Designing an antibody against a Caulobacter plasmid stabilization protein

Target, Caulobacter plasmid stabilization protein: MRRIRFSRRAKLDLIGIGDWIAKDRPCAARRFVEALVERTAGLSDNPELGPARPIYGAGIRGLSFPPYIILYRFSDLDVFIERVIHGARLPKNIR

Starting antibody Fv, numbered sequentially along each chain: VH: QVQLQESGPGLVAPSQSLSITCTVSGFSLTDYDINWVRQPPGKGLEWLGMIWSDGDTDYNSALKSRLSISKDNSKSQVFLKMNSLHTDDTARYYCARDDFGAMGYWGQGTTLTVSS VL: DIVLTQSPASLSASVGETVTITCRASGNIEDFLAWYQQKQGKSPQLLVYSASTLRDGVPSRFSGSGSGTQYSLKINSLQPEDFGSYYCQHYLYIPFTFGGGTKLEIK

Computed backbone of the complex, before any changes:
């Protein structure tokens, strides 16, 4: 089982997502961020669950959590969550 | 108490330009994205474009050459401008705020009629 | 551009029946799908986002399902207030697009 690790930028991404939702719907914001983090836990056993996204770098994969895509890479021991970005900001041809 | 309200000219002649204002309250435009959607009479919904919270814009590819979306964060207003109007642009025009990426809050819409 | 094809285009059903509306995407939209209800003369209202997440305040008789290119909205035990038009919409890549709509008439 691989350990899930969040980059500094991914942590800032999550804080930003939570802060924006919490201004309007604080309980929903907590539930949304918790569900997002829970989705990443599945990568511990199945690190290839998200499709490859090589335009963001060699070995980068993306796991969907609408409206966001979770960009990550992995090694034998770890899954590294690099970014959490809005899907509509991705170039169309990356799919 | 999230509210959006569209206001526009109602009736415009062909070849002229449209300007519709979406006035929002209950939230800040620096925090949320605004979409524009139109609906011709008796027809379905058509996405026109959006302005992101940071001010970037994206447009329906078929209409991109004629559309411009801008905002004034301090006035809580978003603007839709469309040039070179045709009678086919007759529709009800809506602005809508995101809610977890989908459009969760809609204005009542304002009707534009393009007619001589 | 992703094209969304809804079926059926129109549907008549009785109060108490269960109906299903489908939305087929021309490419994988990865659960970036929303369902809207529009009653005549009114603005659309969001029912479901993320393919299957019911918006707060929407009755539990509504449910969304599907993945990849095929999605469904199910309405159990139809009520008189459920008549109107239903639209699917994807929000994965620019441009966002709507399905052609399904008109639900209650007898």
């Amino acid at each position: 089982m691989r350990r899930i690790r969040f980059s500094r930028r991914a942590k800032l991404d999550l804080i930003g997502i939570g802060d924006w939702i919490a201004k309007d719907r604080p309980c929903a914001a907590r539930r949304f961020v918790e569900a997002l983090v829970e989705r990443t836990a599945g990568l511990s056993d199945n690190p290839e669950l998200g499709p490859a996204r090589p335009i963001y770098g060699a070995g980068i994969r993306g796991l969907s959590f609408p409206p966001y895509i979770i960009l990550y890479r992995f090694s034998d021991l770890d899954v590294f969550i690099e970014r959490v970005i809005h899907g509509a900001r991705l170039p169309k041809n990356i799919r | 108490q999230v509210q959006l309200q569209e206001s526009g000219p109602g009736l415009v002649a062909p070849s002229q330009s449209l300007s519709i204002t979406c006035t929002v309250s209950g939230f800040s435009l620096t925090d949320y994205d605004i979409n524009w959607v139109r609906q011709p009479p008796g027809k379905g919904l058509e996405w026109l474009g959006m302005i992101w919270s940071d001010g970037d814009t994206d447009y329906n590819s078929a209409l991109k050459s004629r559309l411009s979306i801008s905002k004034d964060n301090s006035k809580s207003q978003v603007f839709l401008k469309m040039n070179s109007l045709h009678t086919d642009d007759t529709a009800r025009y809506y602005c809508a705020r995101d809610d977890f990426g989908a459009m969760g809050y809609w204005g009542q819409g304002t009707t534009l009629t393009v007619s001589s | 551009d992703i094209v969304l094809t809804q079926s059926p285009a129109s549907l008549s059903a009785s109060v108490g029946e269960t109906v299903t509306i489908t939305c087929r995407a021309s490419g994988n939209i990865e659960d970036f799908l929303a369902w809207y209800q529009q009653k005549q003369g009114k603005s659309p209202q969001l029912l479901v986002y993320s393919a299957s997440t019911l918006r707060d305040g929407v009755p539990s008789r509504f449910s969304g399902s599907g993945s990849g290119t095929q999605y469904s909205l199910k309405i159990n035990s139809l009520q008189p207030e459920d008549f109107g038009s239903y639209y699917c919409q994807h929000y994965l890549y620019i441009p966002f697009t709507f399905g052609g709509g399904t008109k639900l008439e209650i007898k």

All structures and outcomes here come from comparing computed complexes, and none is measured.

What does a candidate with heavy-chain D31S+A102S and light-chain R55Y+Y91G do to the starting design? Heavy-chain D31 forms a salt bridge with target K23, and heavy-chain A102 has no steady contact. Light-chain R55 lies near the similarly charged target R25, and light-chain Y91 rests on target P66 and P67.

Prediction: Predicted affinity falls sharply, and the antibody cannot be placed reliably. Losing the salt bridge or the ring against the prolines could be responsible, but the replacements cannot be judged separately.

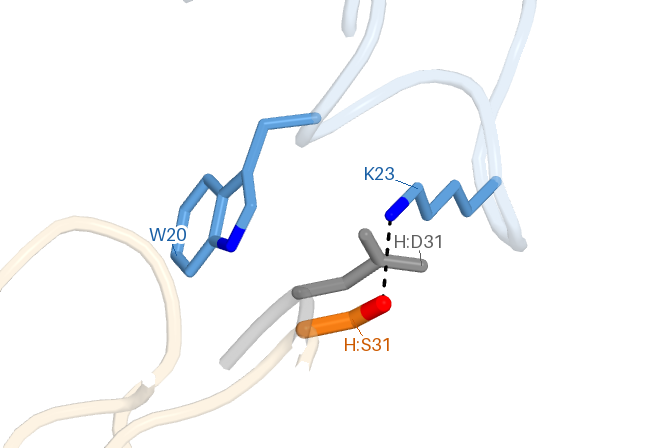
Heavy-chain D31S near target W20 and K23, with the old side chain gray, the new one orange and target residues blue. In every panel, a dashed line is a polar contact in that particular model; some don't hold up in repeat predictions, and the text doesn't count them.

How does light-chain E30D fare? This CDR-L1 glutamate makes a salt bridge with target R53 and a hydrogen bond with target S64.

Prediction: The candidate is a far poorer predicted binder, with no dependable binding position. Aspartate keeps the charge but is one carbon shorter, so reach probably matters.

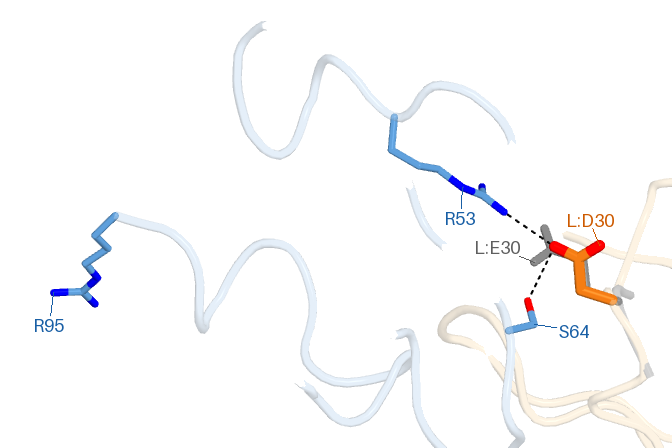
Light-chain E30D near target R53, S64 and R95.

What follows from heavy-chain W52Q? The tryptophan, in CDR-H2, lies against target H86, A88 and R89.

Prediction: Binding becomes much less likely, by the model, and the arrangement of the complex is uncertain. A flexible, polar glutamine probably cannot replace the broad ring surface.

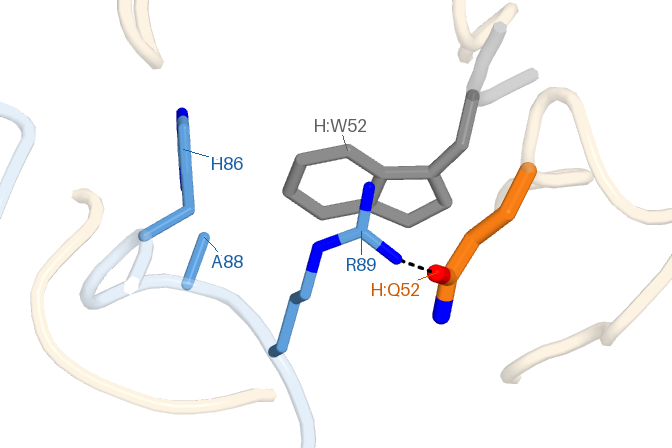
Heavy-chain W52Q near target H86, A88 and R89.

What about light-chain Y93Q, in CDR-L3, where the tyrosine leans on target R95?

Prediction: Predicted affinity rises, and this candidate becomes the current lead. The glutamine only grazes target A88. The ring's contact with the arginine seems dispensable, though the contacts do not explain the gain.

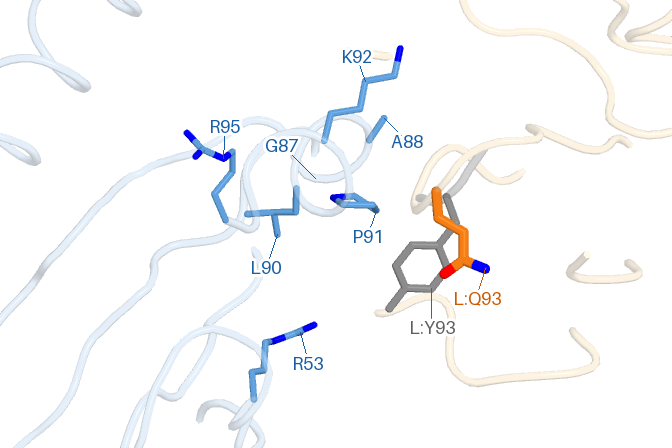
Light-chain Y93Q near target A88, L90 and R95.

How does heavy-chain F100M compare with the current lead? This CDR-H3 phenylalanine nestles against I21 and F32 in the target's helices.

Prediction: It is a poorer predicted binder and is set aside. Methionine reaches the same residues, but a rigid aromatic ring may fit this hydrophobic patch better.

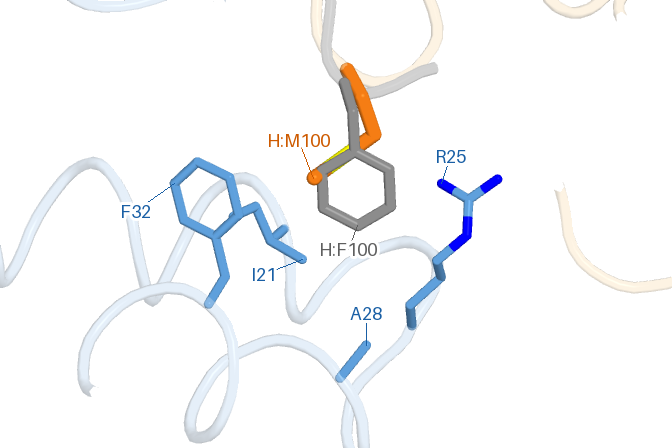
Heavy-chain F100M near target I21, R25 and F32.

What happens with light-chain F32L? The CDR-L1 ring covers target S64, P66, P67 and I69.

Prediction: Predicted affinity drops steeply, and no trustworthy complex emerges. Leucine is also hydrophobic, so the loss suggests a need for the flat aromatic face, which typically stacks well on proline.

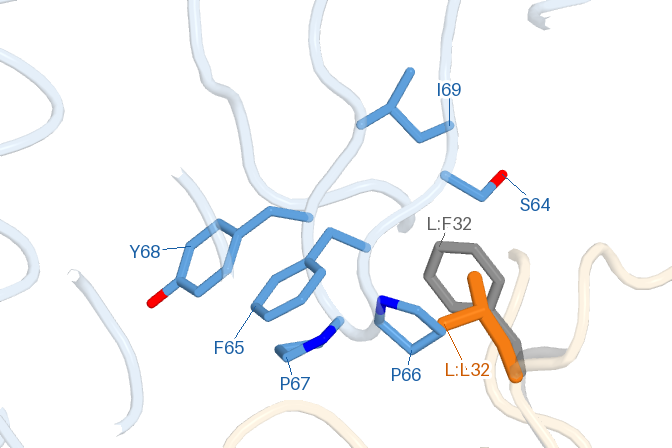
Light-chain F32L laid onto the earlier design's pose, near target S64, P66, P67 and I69.

What is the effect of heavy-chain Y32S? In the current lead, this CDR-H1 tyrosine hydrogen-bonds to target D24.

Prediction: The candidate is a much better predicted binder and takes over as the current lead. Serine only brushes target W20, but heavy-chain D33 now rests against that tryptophan and heavy-chain D98 hydrogen-bonds to it. Removing the bulky ring may let these neighbors approach.

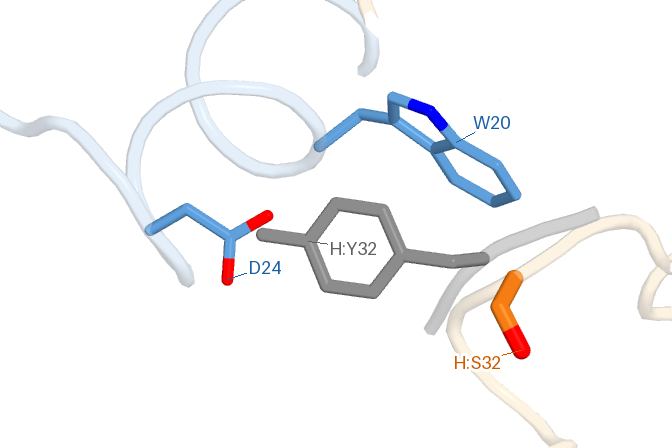
Heavy-chain Y32S near target W20 and D24.

How does light-chain F32N fare, with the phenylalanine now lying over target S64, P66 and P67?

Prediction: This candidate is less likely to bind, by the model, and is dropped. Asparagine retains only target P66, which light-chain S50 stops pressing against. As with leucine, a smaller, nonaromatic side chain seems to cover the prolines poorly.

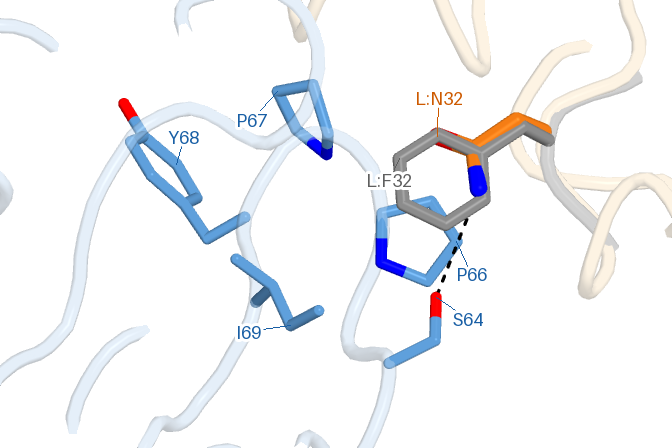
Light-chain F32N near target S64, P66 and P67.

What comes of heavy-chain D33N+D58Q+F100M with light-chain Q93N? Heavy-chain D33 touches target W20, and heavy-chain F100 touches target I21, R25 and F32. Neither heavy-chain D58 nor light-chain Q93 has a steady partner.

Prediction: Predicted affinity rises, and the whole set passes into the current lead. Heavy-chain Q58 hydrogen-bonds to the backbone of target A88 and meets target L90. Heavy-chain N33 keeps target W20, heavy-chain M100 keeps target I21 and F32, and light-chain N93 stays free. Elsewhere, hydrogen bonds from heavy-chain D98 and Y105 to target W20 and R25 disappear, and heavy-chain D99 nears the like charge of target D24. The glutamine's added reach may outweigh these costs, but no replacement can take the credit, and methionine alone was unfavorable earlier.

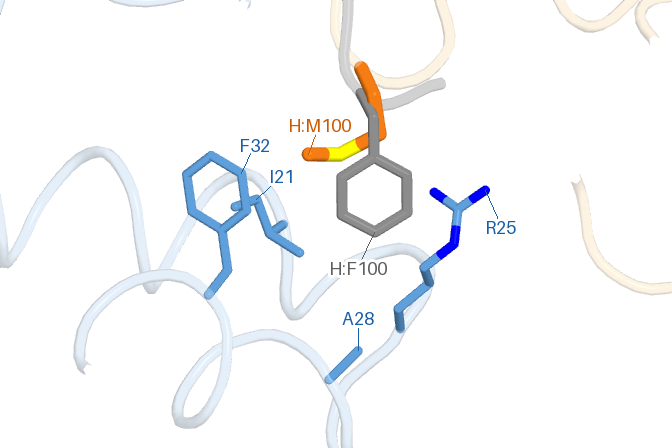
Heavy-chain F100M near target I21, R25 and F32.

What about heavy-chain N33I+S53F with light-chain E30R+Y49D? Heavy-chain N33 and S53 both contact target W20. Light-chain E30 holds target R53 and S64, while light-chain Y49, in the framework, skims target R25.

Prediction: The result is a far poorer predicted binder that lacks a reliable placement. Turning the glutamate into an arginine opposite target R53 is a plausible cause, though crowding around target W20 could contribute.

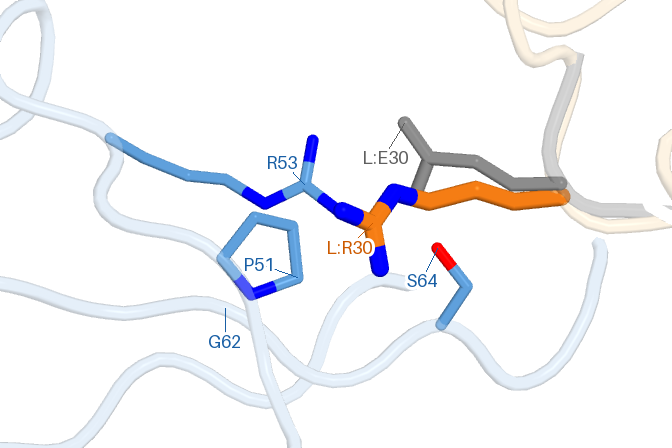
Light-chain E30R laid onto the earlier design's pose, near target R53 and S64.

Does light-chain L92K make a difference? The CDR-L3 leucine makes only glancing contact with target G87 and A88.

Prediction: Predicted affinity holds about steady, and the current lead stays. Lysine comes near the positive target R53 with no evident penalty, perhaps because its flexible tip can remain in water.

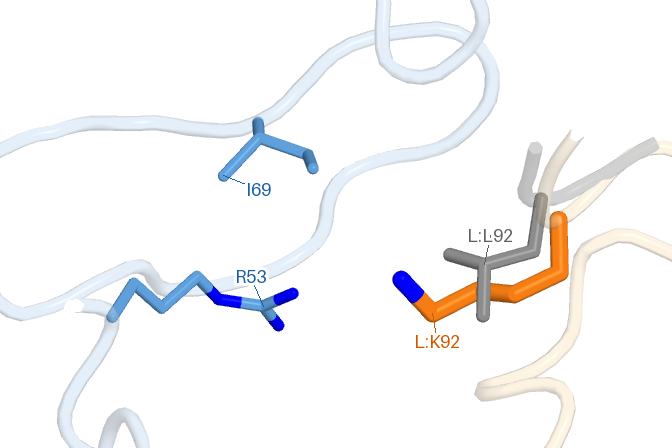
Light-chain L92K near target R53 and I69.

How does heavy-chain S32A+D99R with light-chain D31T+L92K compare? Heavy-chain D99 pairs with target R25 while sitting near target D24. The others touch lightly: heavy-chain S32 at target W20, light-chain D31 at target P66, and light-chain L92 at target G87 and A88.

Prediction: Predicted affinity falls, so none is kept. Heavy-chain R99 forms a salt bridge with target D24 and hydrogen-bonds to target W20, and light-chain D56 picks up target R25. The alanine and threonine still touch lightly, and the lysine again nears target R53. However, heavy-chain N33 loses target W20 and heavy-chain Q58 loses target L90. The new polar contacts may come at the expense of packing, though the cause is not isolated.

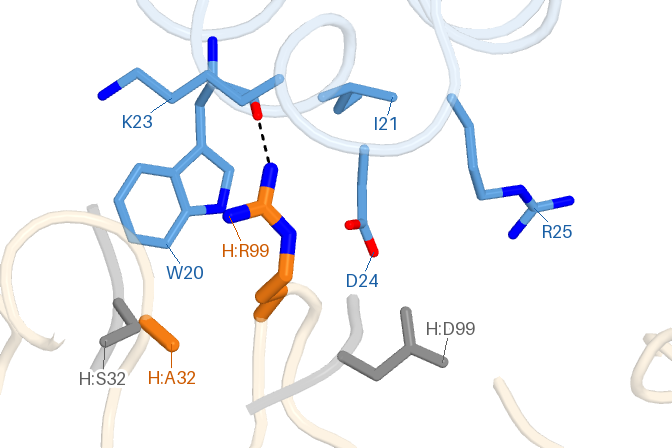
Heavy-chain D99R+S32A near target W20, D24 and R25.

What does heavy-chain R97F do? This CDR-H3 arginine forms a salt bridge with target D24.

Prediction: By the model, the candidate is far less likely to bind. Phenylalanine finds no steady partner. Like-charge encounters at heavy-chain D99 and light-chain R55 vanish too, but that apparently cannot make up for the salt bridge.

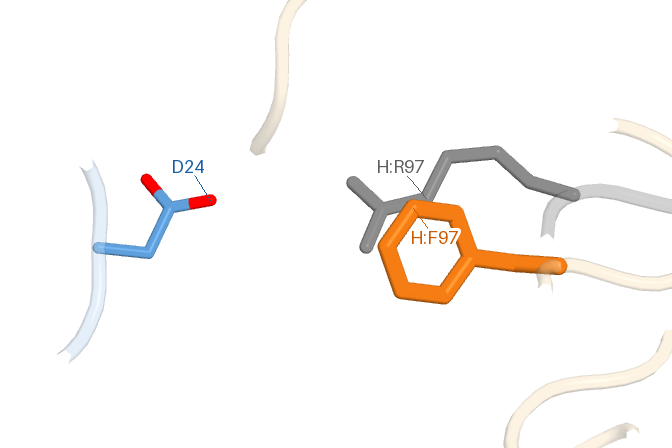
Heavy-chain R97F near target D24.

What follows from heavy-chain S53D, in CDR-H2, where the serine sits against target W20?

Prediction: The candidate is about as good a predicted binder as the current lead, which is retained. Aspartate keeps that contact and adds a salt bridge to target R89. Heavy-chain D54 and D56 already pair with this arginine, so another acid may add little.

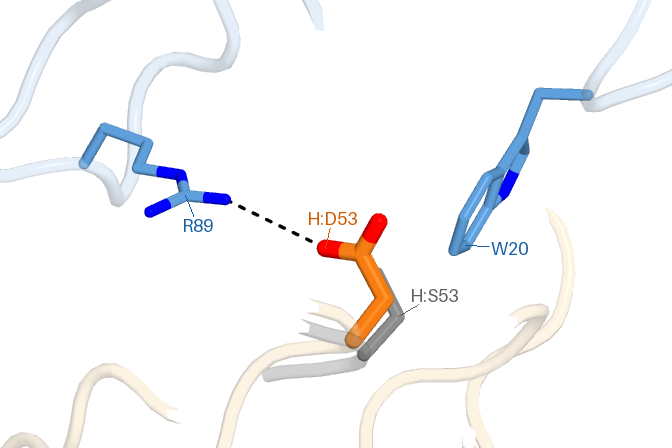
Heavy-chain S53D near target W20 and R89.

How does heavy-chain D54N+R97K+D99E with light-chain S50R fare? Heavy-chain D54, R97 and D99 form salt bridges with target R89, D24 and R25, respectively, and light-chain S50 just reaches target P66.

Prediction: Predicted affinity falls a long way, leaving the binding position unresolved. One acid is neutralized, other charged groups shift, and a bulky arginine enters near the proline. Any of these could be responsible.

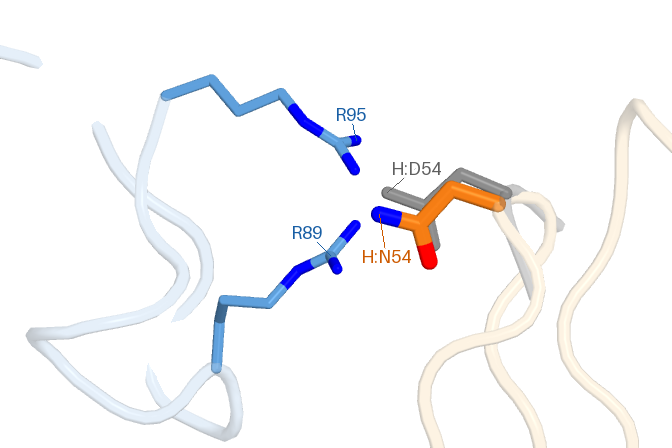
Heavy-chain D54N laid onto the earlier design's pose, near target R89 and R95.

The best design overall carries heavy-chain Y32S+D33N+D58Q+F100M and light-chain Y93N. It is a far better predicted binder than the start, with a confidently modelled interface.

Its sequence: VH: QVQLQESGPGLVAPSQSLSITCTVSGFSLTDSNINWVRQPPGKGLEWLGMIWSDGDTQYNSALKSRLSISKDNSKSQVFLKMNSLHTDDTARYYCARDDMGAMGYWGQGTTLTVSS VL: DIVLTQSPASLSASVGETVTITCRASGNIEDFLAWYQQKQGKSPQLLVYSASTLRDGVPSRFSGSGSGTQYSLKINSLQPEDFGSYYCQHYLNIPFTFGGGTKLEIK

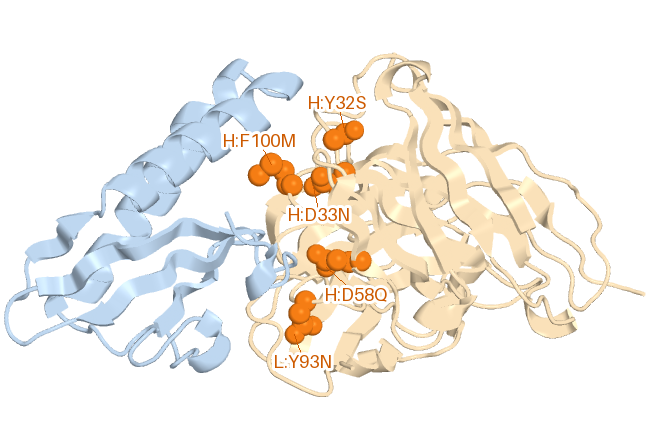
The final complex, with the target pale blue, the binder pale orange and side chains that differ from the start as orange spheres.

What does this target want from a binder? The predictions favor aromatic rings against its loops: tryptophan at heavy-chain 52 for target H86, A88 and R89, and phenylalanine at light-chain 32 for target P66 and P67. They also favor well-placed opposite charges, especially glutamate at light-chain 30 for target R53 and arginine at heavy-chain 97 for target D24. Acids at heavy-chain 31, 54, 56 and 99 meet target K23, R89 and R25, though their individual worth is untested.

Hydrophobic heavy-chain 100 covers target I21 and F32, with phenylalanine preferred in the direct comparison. The predictions favor small serine over tyrosine at heavy-chain 32, beside target W20, and an amide over tyrosine at light-chain 93. Glutamine at heavy-chain 58 reaches target A88 and L90, but is supported only as part of a group.

The predictions argue against replacing the key rings with smaller side chains, shortening the light-chain glutamate or removing the arginine opposite target D24. Extra salt bridges do not by themselves ensure a better predicted binder.